# Side chains at the interface of a minibinder and an RpiR family regulator

The target was the glv operon transcriptional regulator, an RpiR family protein from Bacillaceae.

Target sequence: MKLEEVVNRHYHQLNDNDMYILKYILNHKKTCYQLSINELAQVCNVSKSSVLRFTQKLGFSGYSEFKIFLKWDNQREKQESHYVDPLYTDIEATLTDLSEKPFDAISALLYEARTIFVYGSGLAQTNCALELQRQFANAQRHLVVIHDQTEFETVQQSMSPKDVIIIISLSGDTPALIPQVEWLTAKGVPIISVTNLKNNKIAQMATHHLYATSSFTSVTSYRDIISFVPFAIVLEYMFRHYLEYEEKLFSQKD

Starting minibinder sequence: SDDDALDGPPNGPLTPSEKAAARSYLLRFYASWLAEARASSSGDRDRAVAFIERRKRRTLRELDAS

Folding the sequences together gives this model.
Amino acid sequence: MKLEEVVNRHYHQLNDNDMYILKYILNHKKTCYQLSINELAQVCNVSKSSVLRFTQKLGFSGYSEFKIFLKWDNQREKQESHYVDPLYTDIEATLTDLSEKPFDAISALLYEARTIFVYGSGLAQTNCALELQRQFANAQRHLVVIHDQTEFETVQQSMSPKDVIIIISLSGDTPALIPQVEWLTAKGVPIISVTNLKNNKIAQMATHHLYATSSFTSVTSYRDIISFVPFAIVLEYMFRHYLEYEEKLFSQKD
Amino acid sequence: SDDDALDGPPNGPLTPSEKAAARSYLLRFYASWLAEARASSSGDRDRAVAFIERRKRRTLRELDAS
């Protein structure tokens, strides 16, 4: 279990000071578990009491217990494969988030929608959208895939509250996309977001927000890789719930 | 006092006392998560509970092996 997973469970309790402490810890994972409470408070420019309250918000009895957790988390990181093990961790975190989402409401929205639009903010996101379109065709439902920003601007004019759009974005903070999402929200168009980062603008505006956990892995000091397998898992999980929803409706008609 | 809880070397394996403290936290963490999942009205409730229980077992095995 990673510190990020603990934080996600308690995210709504964290204030700005807590976020400063968390950012410091995430940027200094290899060494921060060795700091006393006073040393951590000093480097974060917060009080000792603020550090204690931060640990208690995360469900720890105090700083001692939190420090032991960080020591254990750091040792596991040293034992892990740099390339393969992060994929396992990402998939597990993604499935954990999905297990907590109310897919009945999402499935109902997709089933009742006049038109389901799908937009990916990049090449890999577009590939995920095209695969989702292929899957829904097997359920006799055609998705409209939007291929670029210019097409998005044209097509959004015809969208209404009877439609739904699925937006696939890595960061959820793409500057060009934010005004378009604001416009769709103002028109009452339902939005399903799929993003990597939970604290992002697109997810905050979405009717339903889904998360993929995709970590960056350094190949060289100048090149990182990221997998979109977690995004494909989110979309397929959503599609399989749609099939279950549709099946339940036909069974109830009998 | 409270901020000096590490018994062994900072880079050494967890001591039995450190493992017990981490285990106590993990048991509380998963108990809280399971309680929330069991109270859910989601159609995925049973899948969520089963998934969290598998995660708990795996995490505790990893701690015991460290």

Nothing was measured in the lab: the structures were predicted, and each outcome was a computed judgment of the modelled interface.

## Helix 2 and the loops

The first mutant changed A to T at position 48, in the binder's second helix, and ranked about the same as the starting design. Alanine had rested against the target's S99, and threonine did likewise, its extra hydroxyl and methyl groups finding no new partner. The starting design remained the parent, meaning the best design so far, on which the next mutant was built.

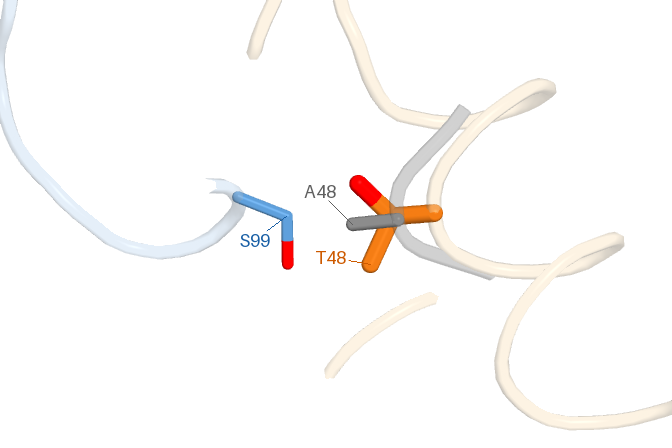
A to T at position 48 beside target S99, with the old side chain in gray, the new one in orange and target residues in blue. The close-ups each come from a single predicted structure, whose polar contacts are dashed; some don't hold up in repeat predictions, and the text doesn't count them.

Changing D to N at position 3, in the binder's N-terminal loop, left the ranking essentially unchanged. The aspartate had lain against target I37, whereas the asparagine used its backbone to hydrogen bond with target S64. Removing the negative charge thus exchanged one contact for another, and the substitution was not kept.

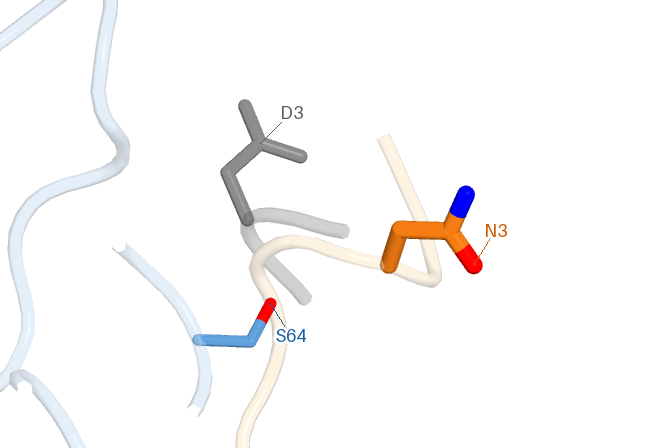
D to N at position 3 near target S64, with the old binder laid onto the new pose.

Farther along that loop, P to Q at position 9 also ranked level with the parent. Both residues hydrogen bonded to target K71 through the binder's backbone, an interaction that apparently did not need proline's rigid ring.

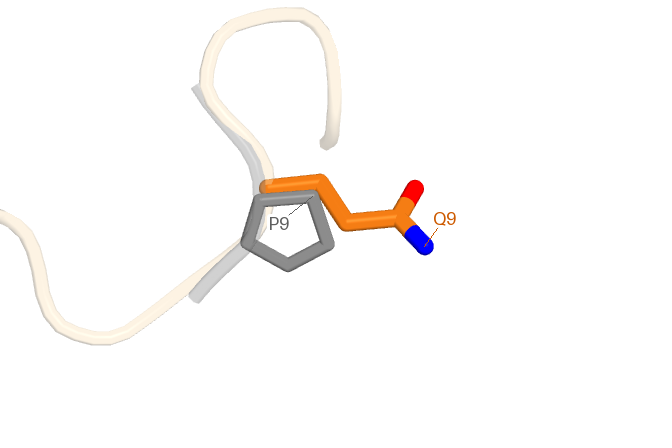
P to Q at position 9, with no target residue close enough to be drawn.

In the loop between the helices, S to E at position 42 made no real difference. Serine had only grazed target K101, and glutamate only grazed target E100 and P102. An acid near a lysine can suggest a salt bridge, but none formed here.

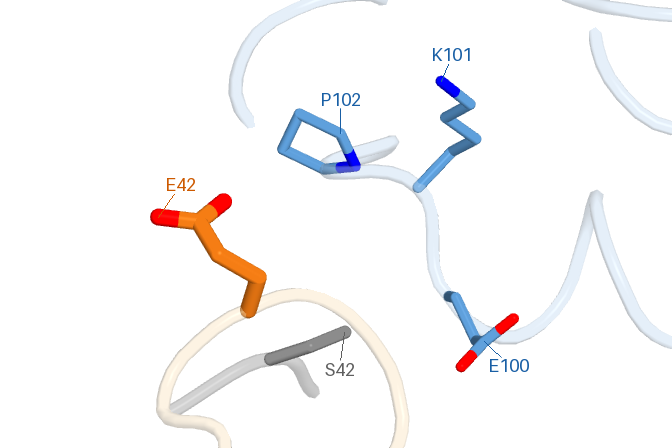
S to E at position 42, with target E100, K101 and P102.

The next mutant paired D to Q at position 44 with E to A at position 62, both in helix 2, and ranked on a par with the parent. Binder D44 had hydrogen bonded to target Y237 and H241. Glutamine kept the Y237 bond, lost the H241 bond, and reached the target's S99 and K101 backbone. At position 62, alanine gave up a salt bridge to target R76. Neither acid seemed essential, although opposing effects could have cancelled.

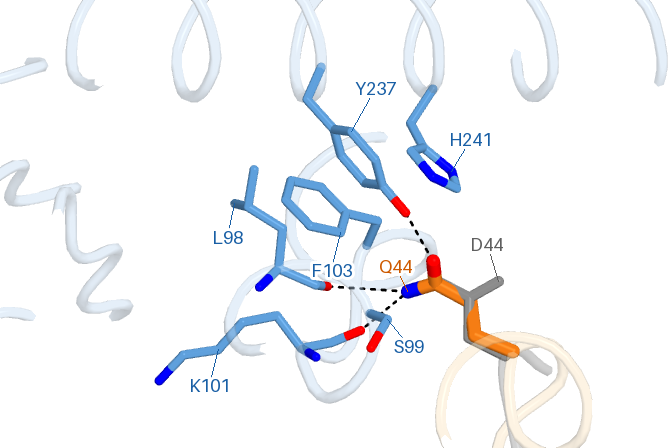
D to Q at position 44, with target residues including S99, K101, Y237 and H241.

With F to M at position 51, also in helix 2, the ranking again held steady. Methionine covered target L95 and T96 as phenylalanine had, suggesting that a flexible nonpolar chain could stand in for the ring. The starting design was still the parent.

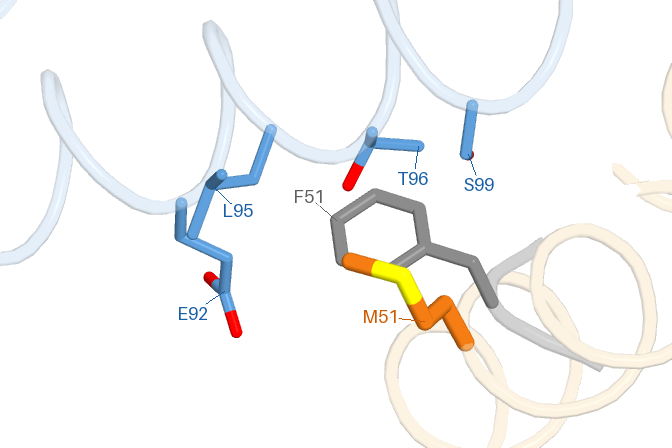
F to M at position 51, with target E92, L95, T96 and S99.

The substitution of L to N at position 14, in the loop leading into helix 1, ranked far worse. Leucine had nestled against target K71 and W72, where a lysine's long carbon chain and a tryptophan's ring offer nonpolar surface. The mutant could not be placed reliably on the target, so its contacts could not be read. A small polar amide was probably a poor replacement for a hydrophobic anchor.

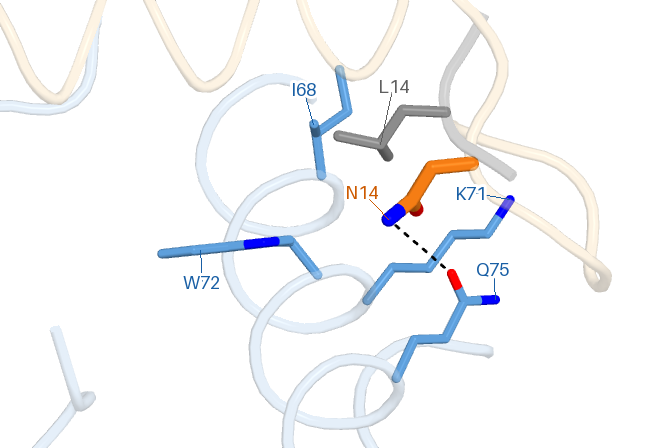
L to N at position 14, with target I68, K71, W72 and Q75.

## The face of helix 1

A mutant combining F to G at position 29 and E to K at position 36 ranked far worse than the parent. The ring of binder F29 had lain across target M1, V6, R9 and H10, while glycine made no lasting contact. Binder E36 had formed a salt bridge with target R9, while lysine merely brushed target E100. The missing ring, glycine's tendency to loosen helices and the reversed charge could each have contributed.

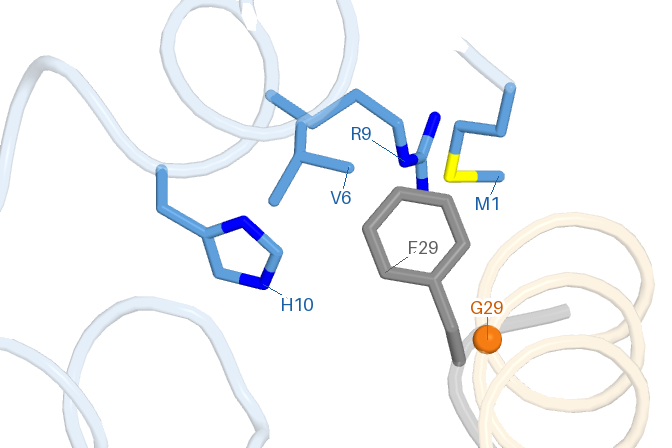
F to G at position 29, with target M1, V6, R9 and H10.

F to L at position 29, together with Y to N at position 30, likewise ranked far worse. Leucine reached only M1 of the target patch that phenylalanine had covered, and position 30 skimmed M1 both before and after. Binder W33 also lost its contact with target T96 and its hydrogen bond to target E100. Both mutants lacking F29 fared badly, which pointed to a need for the broad ring, though neither isolated that substitution.

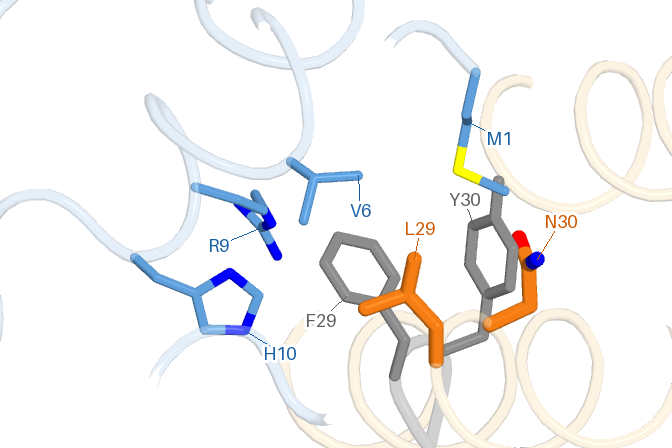
F to L at position 29 and Y to N at position 30, with target M1, V6, R9 and H10.

Earlier in the same helix, A to L at position 22 ranked better. Alanine had scarcely reached target I68, but leucine settled against target I68, F69 and W72. The larger aliphatic side chain probably filled a hydrophobic space that the methyl group had left open. Elsewhere, binder E62 gained a hydrogen bond to the backbone of target M1, and binder T59 lost contact with W72. This mutant became the parent.

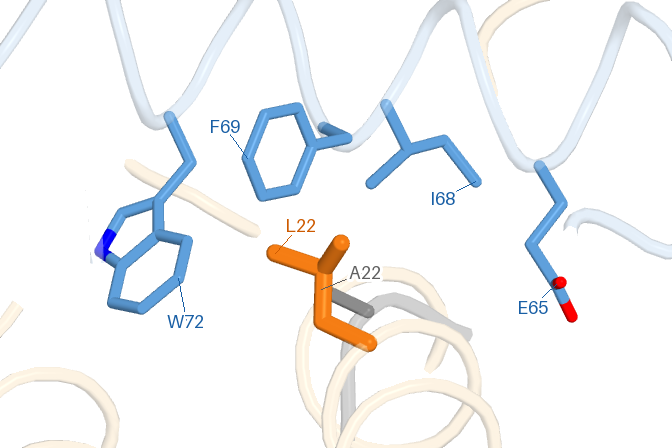
A to L at position 22, with target E65, I68, F69 and W72.

## The binder's C-terminal end and outlying positions

At the binder's last residue, S to Q at position 66 ranked much like the new parent. Serine had hydrogen bonded to target W72, and glutamine leaned against that tryptophan instead. The exchange appeared to be an even one, and serine stayed.

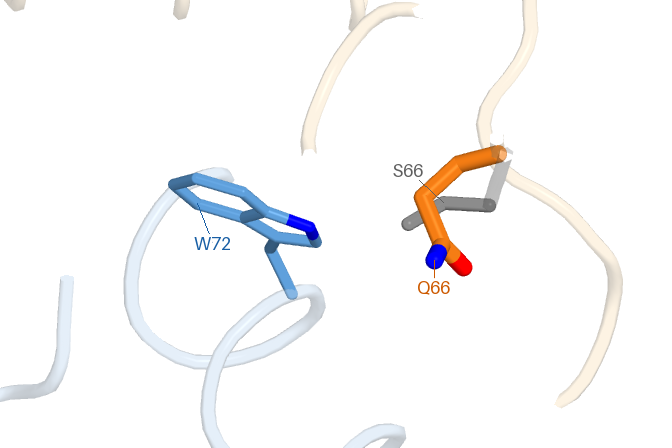
S to Q at position 66, beside target W72.

Next came A to S at position 35, in helix 1, with E to Q at position 62, in helix 2, and the pair ranked better. Position 35 had no consistent contact with the target in either form. Glutamine at 62 kept the hydrogen bond to the backbone of target M1 but, being neutral, lost the salt bridge to target R76. These contacts did not explain the gain, and neither substitution could be credited alone. Both were carried forward in the new parent.

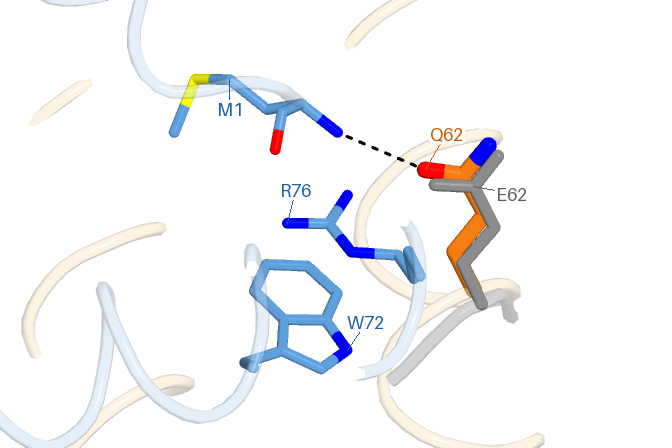
E to Q at position 62, with target M1, W72 and R76.

Combining N to D at position 11, in the N-terminal loop, with D to N at position 44, in helix 2, gave a mutant that ranked worse. Position 11 kept its hydrogen bond to target Y33. In this parent, binder D44 had touched and hydrogen bonded to target H241 while sitting near the like charge of target D104. Asparagine removed that repulsion but hardly met H241. Binder D4 also lost the contacts it had by then formed with target S36, I37 and K67. Either region could have caused the decline, and the pair was dropped.

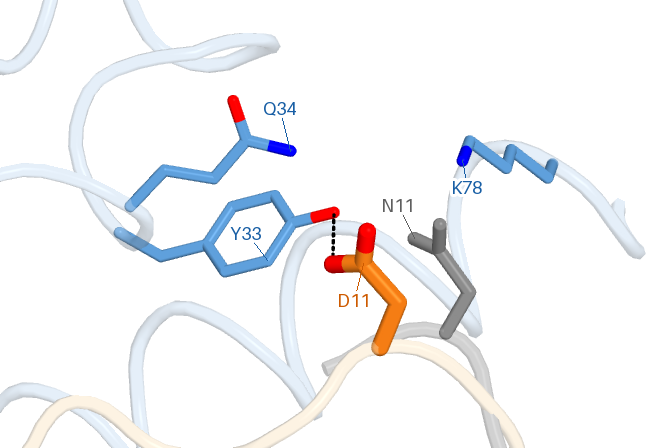
N to D at position 11, with target Y33, Q34 and K78.

Y to F at position 30, in helix 1, ranked no differently from the parent and was not kept. Either ring made only glancing contact with target M1, so the tyrosine hydroxyl seemed to contribute little.

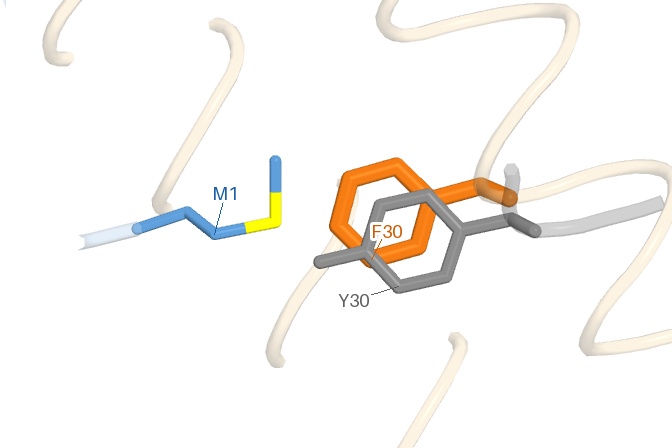
Y to F at position 30, near target M1.

## Target-facing side chains of the helices and N-terminal loop

The ranking hardly moved for R to K at position 55, in helix 2, and arginine stayed. Lysine preserved the salt bridges to target E5 and E92, although it lacked arginine's close packing against E92. This acidic patch appeared to accept either positive side chain.

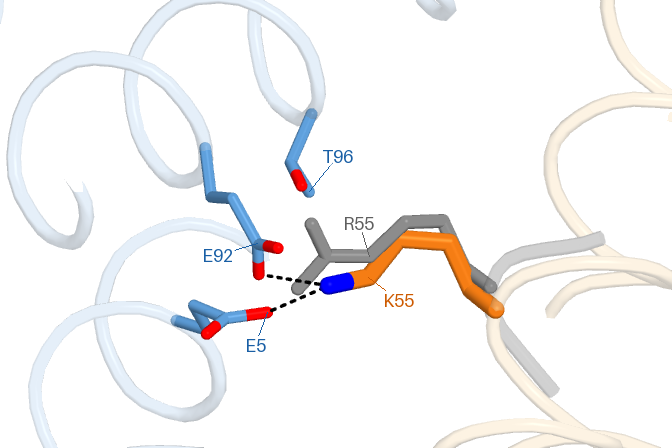
R to K at position 55, with target E5, E92 and T96.

In the N-terminal loop, L to F at position 6 ranked worse. Leucine had fitted against target K67, I68 and K71, and phenylalanine no longer touched K71. Nearby, binder D3 gained contact with target Y63, but binder D4 lost its hold on target S36, I37 and K67. The bulkier, flatter ring may have shifted the loop out of register.

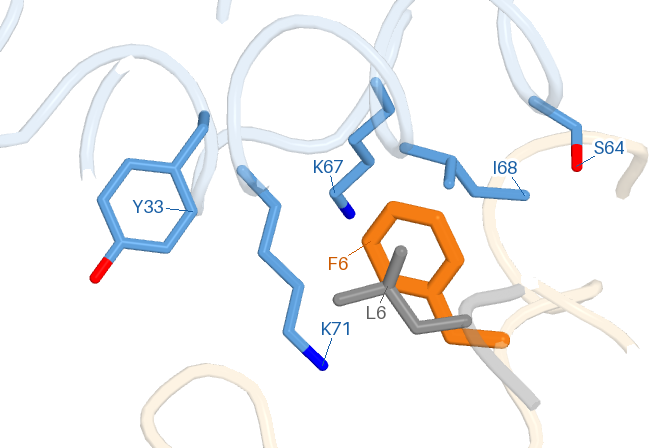
L to F at position 6, with target Y33, S64, K67, I68 and K71.

A mutant with D to A at position 3, in the same loop, and L to Y at position 22, in helix 1, ranked far worse. Alanine retained a backbone hydrogen bond to target S64. Tyrosine still met target F69 and W72 but lost I68, and its neighbors suffered too: binder Y25 left F69, and binder L26 left target M1 and W72. Crowding by the large, polar-tipped ring seemed the likelier cause, since position 3 had earlier tolerated asparagine, but the substitutions were not tested separately.

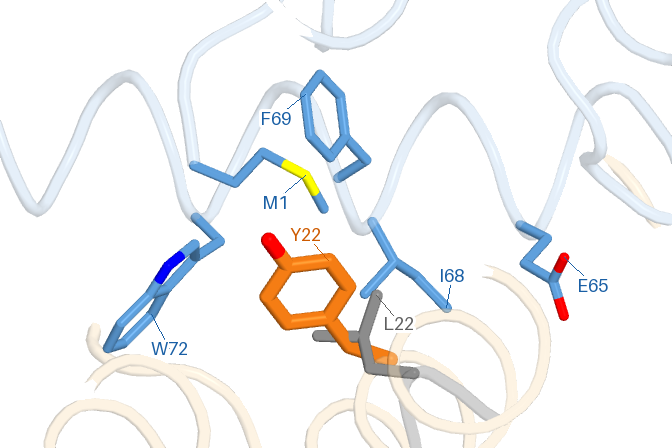
L to Y at position 22, with target M1, E65, I68, F69 and W72.

Changing W to Q at position 33, in helix 1, ranked worse than the parent. Tryptophan had spanned target R9, T96 and E100 and hydrogen bonded to E100. Glutamine retained only the R9 contact, and the salt bridge from binder R47 to target E244 also disappeared. New hydrogen bonds from binder S32 to R9 did not make up the difference. The indole probably suited this site by combining a wide surface with a hydrogen bond donor.

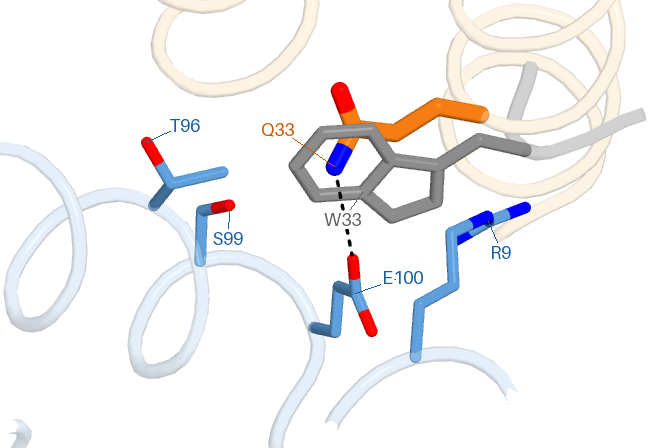
W to Q at position 33, with target R9, T96, S99 and E100.

## The whole interface

The best design carried A to L at position 22, A to S at position 35 and E to Q at position 62. It ranked far better than the starting design, and its interface was predicted with confidence.

Final sequence: SDDDALDGPPNGPLTPSEKAALRSYLLRFYASWLSEARASSSGDRDRAVAFIERRKRRTLRQLDAS

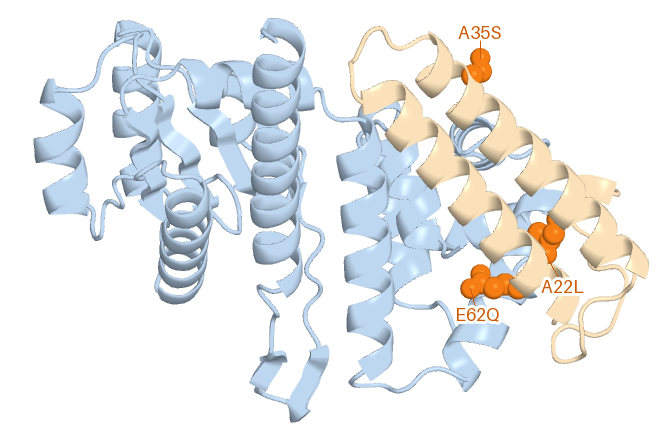
The final complex, with the target in pale blue, the binder in pale orange and the side chains that differ from the start as orange spheres.

The predictions favored well-fitted hydrophobic side chains along the target's helix from K67 to W72, with leucine at binder positions 6, 14 and 22. Shape seemed to matter as much as size: leucine outranked alanine at 22, but also phenylalanine at 6. They further favored tryptophan at binder position 33, spanning target R9, T96 and E100, and probably phenylalanine at 29, against target M1, V6 and R9.

Around these anchors there was more freedom. Binder position 51 accepted phenylalanine or methionine, and position 55 accepted arginine or lysine opposite target E5 and E92. Single substitutions at binder positions 3, 9, 30, 42, 48 and 66 changed little, while serine at 35 and glutamine at 62 were favored as a pair, for reasons that remained unclear.

The predictions argued against polar amides at binder positions 14 and 33 and against phenylalanine at 6. With less certainty, because the evidence came from paired substitutions, they also argued against tyrosine at 22, a smaller residue at 29, a reversed charge at 36, and aspartate at 11 combined with asparagine at 44.